The target is the PTS system glucose-specific EIIA component from Staphylococcus aureus.

Target sequence: MFKKLFGKGKEVQKDIAIYAPLTGEFVKIEDIPDPVFAQKMMGEGFGINPTEGEVVSPIAGRVDNVFPTKHAIGLKADNGLELLVHIGLDTVQLDGEGFEVLVSSGDEVNVGDPLVRFNLEYINNNAKSVISPIIITNTDQAASINIYDENAVIKGETKVIDVTMN

Starting nanobody, numbered sequentially along the chain: QWQLVESGGGLVQAGGSLRLSCTASGFTINNAIMGWYRQTAGNEREWVAAINRGGKTAYADSVKGRFTISRDNAKNTVYLQMNSLKPEDTAVYYCAARGVDADFTTGRYTYWGQGTPVTVSS

Co-folded model of the target and the binder:
């Protein structure tokens, strides 16, 4: 088939789509009830107010880090995009209660692959919030970030962000 | 072991200024998001200011234009310059570190200092 670009060295796809890792209500990053996330101190992103207790991969890539307390997971794409999926707010204090991690560091994943199951009711009753930030942690390595304001999102199906990496 | 130690608090008249310092030991602040919070008796801790590793700053609306956060990574220290102080600024001020590196992510995302009291008299 046609190849439109040739050059010396490896071609790395600079463009990547980020899909919703949770099903629920889209939350603008500014409306996340944690000032460090809301002020973009950790990077650009968005939140989801989930209606289901399953996190799926928002990208094709690798699991970079599973936090010991299971409340957050770091992902890395082949083009260098780094994502943090943080389940709820102040959920580190739960010390792993209510979470079931389905993957390990180094695992290869595709969009929609299950990563973590969590007890939505338990977290809603025992943590500050179930609103879950999804953050590009290396924003300074991106040439462009376009975030789409959705009302409702479906895990593994709704595209939320188009990123072009430097 | 990781510690944050605040200093520079005290008693000041309204309209005055104070400079708080927070020095980290046991870790470097270079990659941390550093912040200041404050707490009055019987209330939740209130966010005041933050500065990320790239030097981007953010402030609560109640202190914008009066307070300035800064960092000196060589001294492993973060500062809060507080100008035009009001009685409403009376609180215990806490330094906080939130990190994204592996050493900060061992199950905690915020480390707290012990606090330094600030009293602003009318």
């Amino acid at each position: 088939m046609f190849k439109k670009l040739f050059g010396k060295g490896k071609e790395v796809q600079k463009d990547i789509a980020i899909y919703a890792p949770l099903t629920g209500e889209f939350v603008k990053i500014e409306d996340i009830p944690d000032p460090v996330f809301a002020q973009k101190m950790m990077g650009e992103g968005f939140g989801i107010n989930p209606t289901e207790g399953e996190v799926v991969s928002p990208i094709a890539g690798r699991v970079d880090n599973v936090f010991p307390t299971k409340h957050a997971i770091g992902l890395k794409a082949d083009n260098g995009l780094e994502l943090l999926v943080h389940i709820g707010l102040d959920t580190v204090q739960l010390d792993g209660e209510g979470f079931e991690v389905l993957v390990s560091s180094g695992d290869e994943v595709n969009v929609g692959d299950p990563l973590v199951r969590f007890n939505l009711e338990y977290i809603n009753n025992n943590a500050k919030s179930v609103i879950s930030p999804i953050i590009i942690t290396n924003t300074d390595q991106a040439a462009s970030i376009n975030i789409y304001d959705e009302n409702a999102v479906i895990k593994g199906e709704t595209k939320v962000i188009d990123v072009t990496m430097n | 072991q990781w510690q944050l130690v605040e200093s520079g608090g005290g008693l000041v008249q309204a309209g005055g200024s104070l400079r708080l310092s927070c020095t980290a030991s046991g870790f470097t602040i270079n990659n941390a998001i550093m912040g200041w919070y404050r707490q009055t008796a019987g209330n939740e801790r209130e966010w005041v200011a933050a500065i990320n590793r790239g030097g981007k700053t953010a402030y609560a609306d109640s202190v914008k234009g009066r307070f300035t956060i800064s960092r000196d990574n060589a001294k492993n220290t973060v500062y809060l310059q507080m100008n035009s102080l009001k009685p409403e600024d009376t609180a215990v001020y806490y330094c906080a570190a939130r990190g994204v590196d592996a050493d900060f992510t061992t199950g905690r995302y915020t480390y707290w200092g012990q606090g330094t009291p600030v009293t602003v008299s009318s």

Every structure and binding outcome here is a computational prediction, and none comes from an assay.

I'd call the double mutant T106L/Y109I a predicted winner for binding the target. Both changes sit in the binder's CDR3 loop. Thr106 grazes the target's Pro68, whereas leucine grazes Phe67, and position 109 only brushes target Val92 as either tyrosine or isoleucine. The pose shifts, but such faint contacts don't explain the gain or show which change supplies it. This mutant becomes the running best.

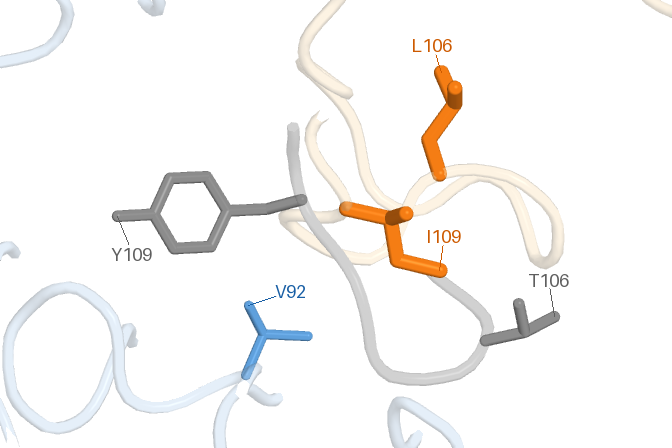
T106L/Y109I near target Val92, with old side chains in gray, new ones in orange and target residues in blue. Throughout, dashed lines are the polar contacts of just the one model drawn; the text goes by what most predictions agree on, which may be fewer bonds.

Under D101E, predicted affinity for the target holds steady. Asp101 in CDR3 hardly reaches the target's Phe67, while glutamate, one carbon longer, rests against both Phe67 and Met42. The binder's Arg53 also gains a hydrogen bond to the backbone of target Thr137. The added contact brings no clear benefit, so Asp101 stays.

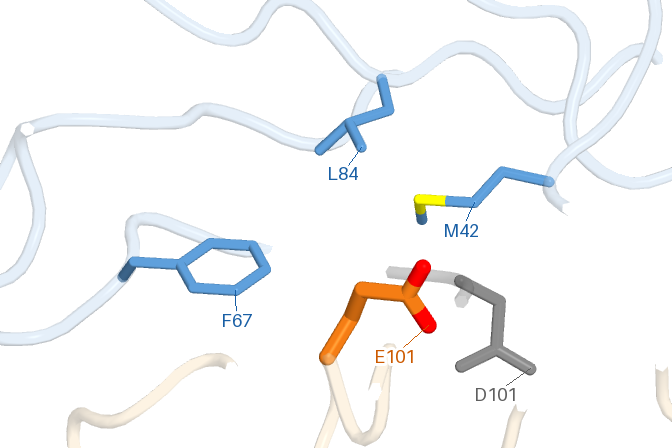
D101E beside the target's Met42, Phe67 and Leu84.

Per the predictions, T57M appears to be neutral. Thr57 in CDR2 skims target Met41, and methionine finds no lasting partner. As the binder shifts, its Leu106 meets the target's Phe67 and His86, but its Ile33 and Ala50 come away from Met41. Those gains and losses may cancel, and the change is dropped.

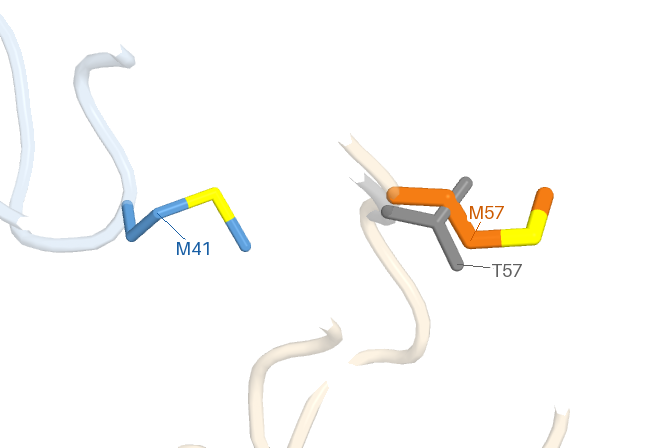
T57M and the target's Met41.

I'd call V100F neutral for predicted binding. Val100 in CDR3 has only glancing contact with target Met42, whereas the larger phenylalanine lies against Met42 and Thr137 in a shifted pose. An aromatic ring is usually a good partner for methionine, but here it earns no advantage, and the running best keeps valine.

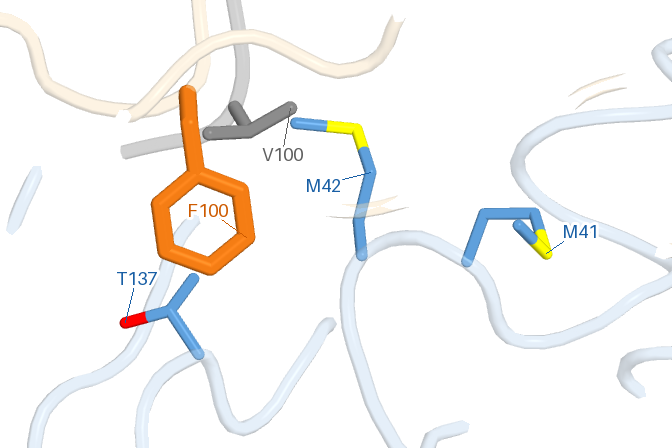
V100F with target residues Met41, Met42 and Thr137.

Under V100Q, computed affinity stays about level. Glutamine puts a polar amide at the same position and just brushes the target's Met41 and Met42 as the pose moves. With valine, phenylalanine and glutamine all faring alike, I infer that little depends on this side chain. Val100 remains.

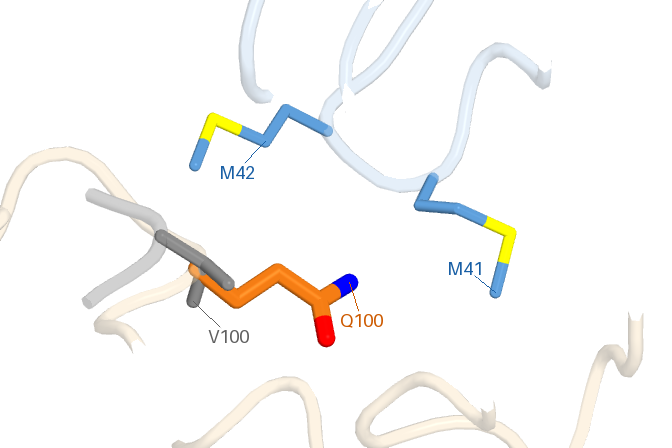
V100Q next to the target's Met41 and Met42.

Going by the models, L106F appears to leave binding where it was. The binder's Leu106 makes scant contact with target Phe67, while phenylalanine settles against Asn65 and Pro68. The binder repositions, and its framework residue Trp47 loses contact with target Gln39. This looks like one foothold traded for another, and leucine is retained.

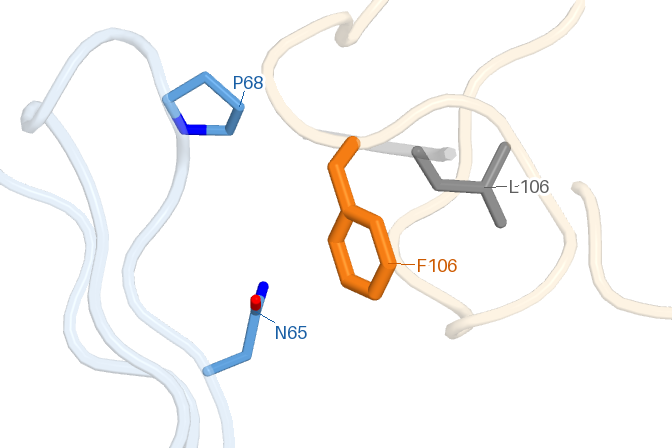
L106F alongside target Asn65 and Pro68.

I'd call R108W a draw for predicted binding. Arg108 in CDR3 only grazes the target's Phe67 and Val92, but tryptophan spreads over a largely hydrophobic patch of Met42, Phe67, Gly74, Leu83, Leu84 and Thr137. In the shifted pose, the binder's Trp47 leaves target Gln39, Ala50 leaves target Met41, and Asn52 loses its hydrogen bond to that methionine's backbone. Fitting the bulky ring may cost as much as it returns, and it is not kept.

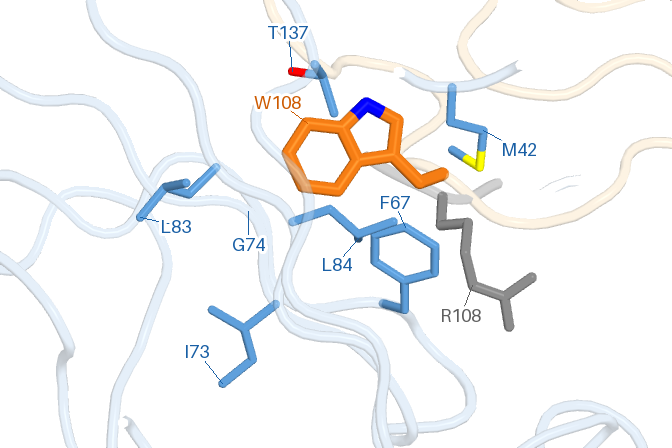
R108W among target residues including Met42, Phe67, Leu84 and Thr137.

Under D103T, expected affinity hardly moves. Asp103 in CDR3 lightly touches target Asn65, and threonine has no consistent contact at all. The pose adjusts, but removing a negative charge at this marginal position seems to matter little. The running best is unchanged.

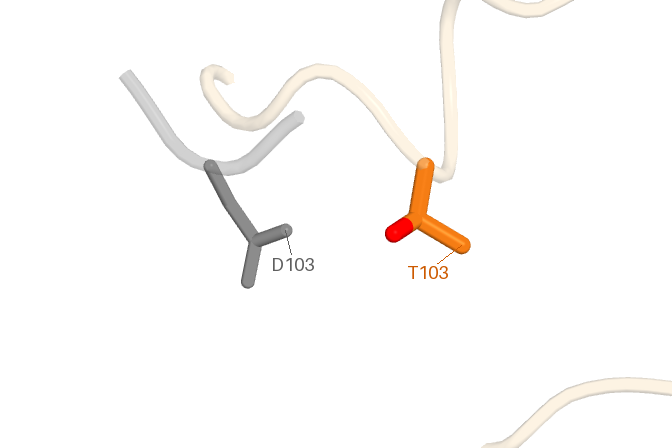
D103T, with no target residue close enough to be drawn.

Per the predictions, L106T appears to make little difference. Restoring the binder's original threonine swaps a faint contact with target Phe67 for faint ones with Pro68 and Thr69. The result is useful because this mutant differs from the start only by Y109I, which suggests that position 109 supplied the earlier gain. Leu106 stays in the running best.

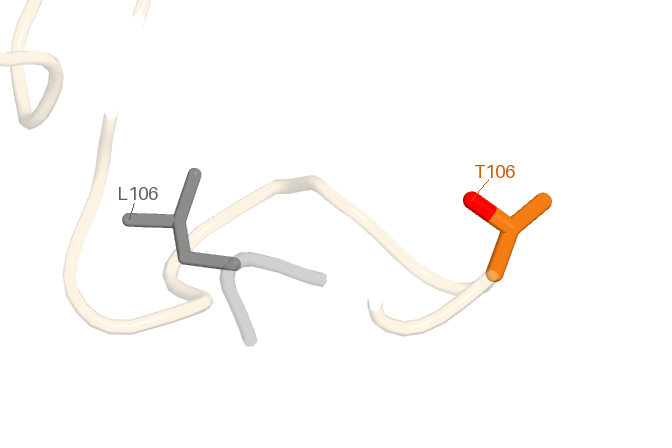
L106T, with no target residue near enough to appear.

I'd call L106I neutral for modelled binding too. Where leucine skims target Phe67, isoleucine nestles against Phe37, Met42, Leu84 and His86, and its backbone hydrogen-bonds to His71 and His86. Meanwhile the binder moves, separating its Ile33, Trp47 and Ala50 from the target's Val36, Gln39 and Met41, respectively. As with R108W, a closer CDR3 fit seems to be paid for elsewhere, and the change is set aside.

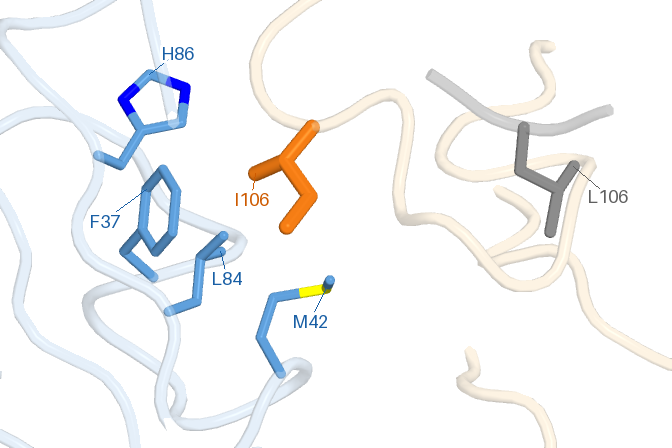
L106I with the target's Phe37, Met42, Leu84 and His86.

Under R108Y, predicted affinity for the target goes up. Tyrosine lies against target Phe67, which arginine only brushed. An uncharged aromatic ring plausibly suits this hydrophobic surface better than a flexible, charged side chain. Tryptophan is aromatic too, so the difference may be that tyrosine fits without moving the binder or costing other contacts. Tyr108 joins the running best.

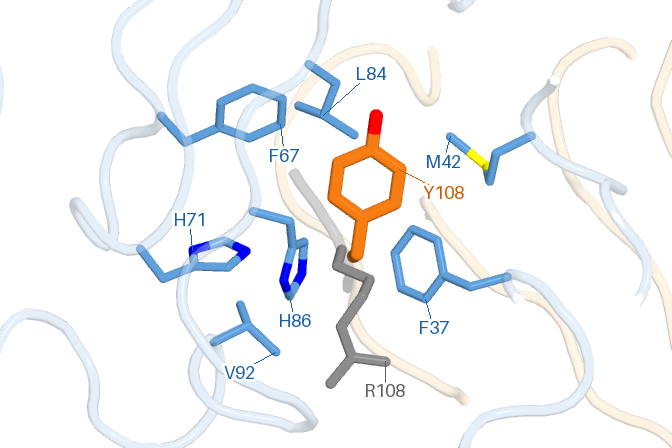
R108Y amid target residues including Met42, Phe67, Leu84 and His86.

Per the models, K56N appears to compromise binding. Lys56 in CDR2 lightly touches the target's Gln39, Lys40 and Met41, while the shorter asparagine keeps only a slight contact with Met41. The binder's Phe104 gains packing against target Gly74, Glu82 and Leu84, but that doesn't rescue the mutant. Lysine's reach may matter, though contacts this light leave the reason uncertain. Lys56 is retained.

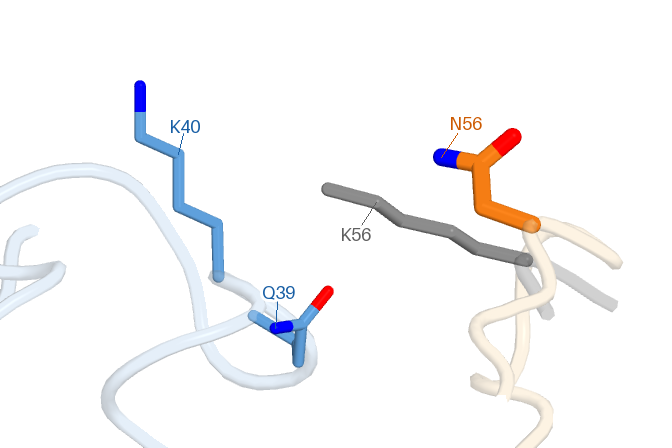
K56N near the target's Gln39 and Lys40.

I'd call G107Y a tie for predicted binding. Gly107 in CDR3 just grazes target His71, whereas tyrosine covers Phe37, Met42, Phe67, Leu84 and His86 in a shifted pose. The binder already reaches this patch through Tyr108, so a second ring may have little to add. Glycine stays.

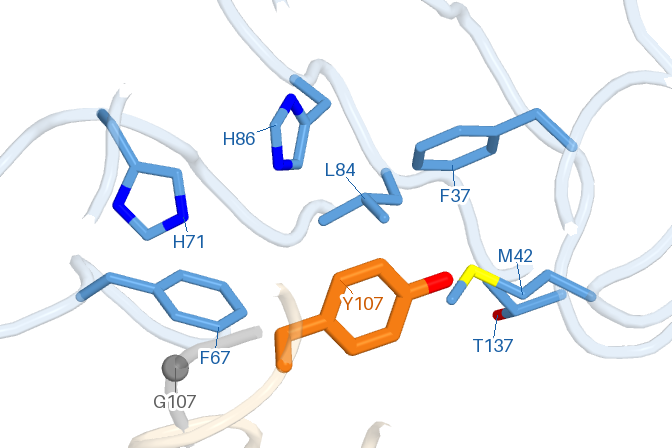
G107Y with target residues including Phe37, Met42, Phe67, His71 and His86.

Under I109Q, computed affinity rises. Isoleucine at this CDR3 position hardly reaches target Val92, but glutamine rests against it, and the backbone of the binder's Gly107 gains a hydrogen bond to target His71. A polar residue can still pack through its carbon chain. Longer than isoleucine and slimmer than the original tyrosine, glutamine may let the loop seat better than either. Gln109 is carried into the running best.

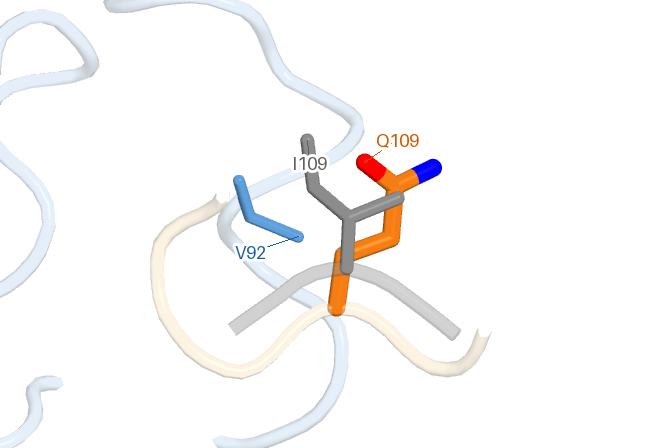
I109Q beside target Val92.

Going by the predictions, I51E appears to be neutral. Ile51 in CDR2 skims target Met41, and glutamate makes no stable contact with the target. Elsewhere, the backbone of binder Asp103 gains a hydrogen bond to target Asn65, while binder Gln109 slips off Val92. Position 51 seems to contribute little directly, and isoleucine stays.

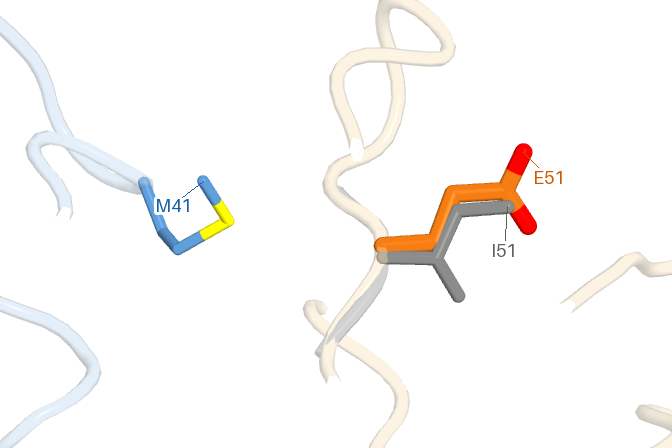
I51E and the target's Met41.

I'd call R98H neutral for expected binding. Arg98 in CDR3 forms a salt bridge with the target's Asp34 and leans on Val36, and histidine keeps only the Val36 contact. The binder's Gly107 also loses its hydrogen bond, and its Tyr108 leaves target Phe67 and Leu84. New contacts from binder Phe104 and Thr105 may compensate, so the salt bridge looks dispensable in this setting. The running best keeps arginine.

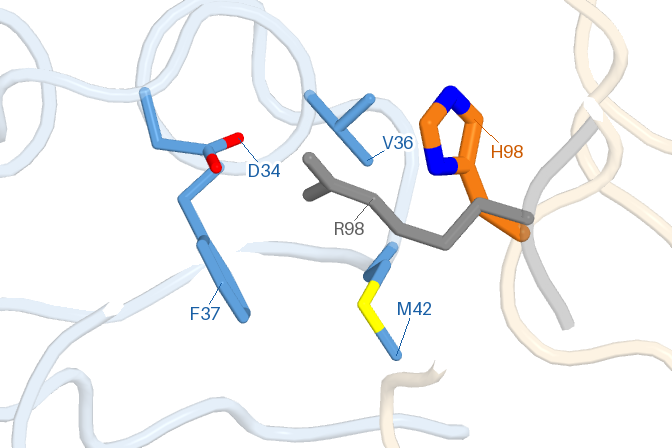
R98H with target Asp34, Val36, Phe37 and Met42.

Under L106V/Y108V, predicted affinity holds steady. Binder position 106 trades a light touch on target Val92 for one on Phe67. In the running best, Tyr108 lies against the target's Met42, Phe67, Leu84 and His86, while valine meets Met42, His71 and His86. The binder's Gly107 loses its hydrogen bond, but its Val100 and Ala102 pick up packing. The loop can apparently make up for the missing ring, at least with both changes together. Neither is adopted.

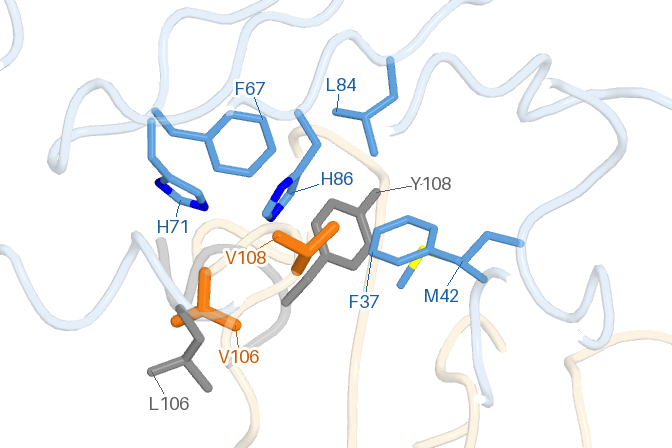
L106V/Y108V among target residues including Met42, Phe67, His71, Leu84 and His86.

The best design overall is T106L/R108Y/Y109Q relative to the start. It is predicted to bind far better than the starting nanobody, with moderate confidence in the modelled interface.

Final sequence: QWQLVESGGGLVQAGGSLRLSCTASGFTINNAIMGWYRQTAGNEREWVAAINRGGKTAYADSVKGRFTISRDNAKNTVYLQMNSLKPEDTAVYYCAARGVDADFTLGYQTYWGQGTPVTVSS

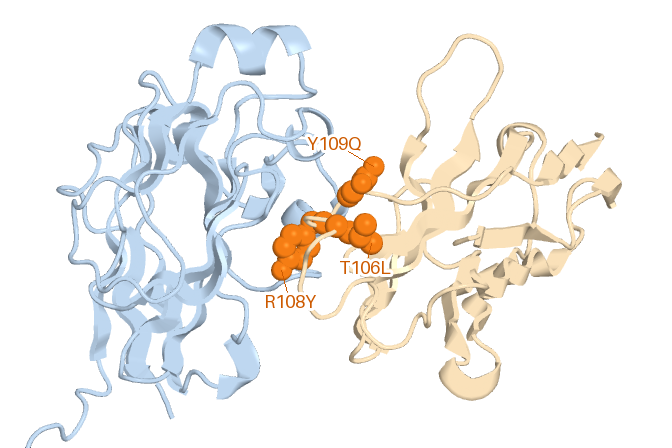
The whole final complex, with the target in pale blue, the binder in pale orange and side chains that differ from the start as orange spheres.

The predictions favor a binder that holds two parts of this target at once. One is the stretch from Asp34 to Met42. There, the binder's hydrophobic Ile33 and small Ala50 meet target Met41, with Ile33 also covering Val36 and Met42, and the binder's Trp47 and Ala58 rest against target Gln39. Its polar Asn52 and Lys56 hydrogen-bond to the target backbone at Met41 and Gln39, respectively. Binder Arg98 pairs with target Asp34, though histidine does about as well. Of these binder positions, only 56 and 98 were varied, so the case for the others rests on modelled contacts.

The other part is the largely hydrophobic surface around the target's Phe67, Leu84, His86 and Val92. Here the models favor an uncharged side chain at binder position 108 that fits without dislodging the rest: tyrosine, or valine when paired with Val106. They prefer glutamine at 109, against target Val92, and glycine suffices at 107, where the backbone bonds to target His71. Binder positions 100 and 106 accept polar and hydrophobic residues alike.

The predictions argue against shortening the binder's Lys56 to asparagine, and against adding bulk just to collect contacts. Larger rings at 100, 106 and 107, and tryptophan at 108, all touch more of the target, yet each shifts the pose and leaves predicted binding about where it was.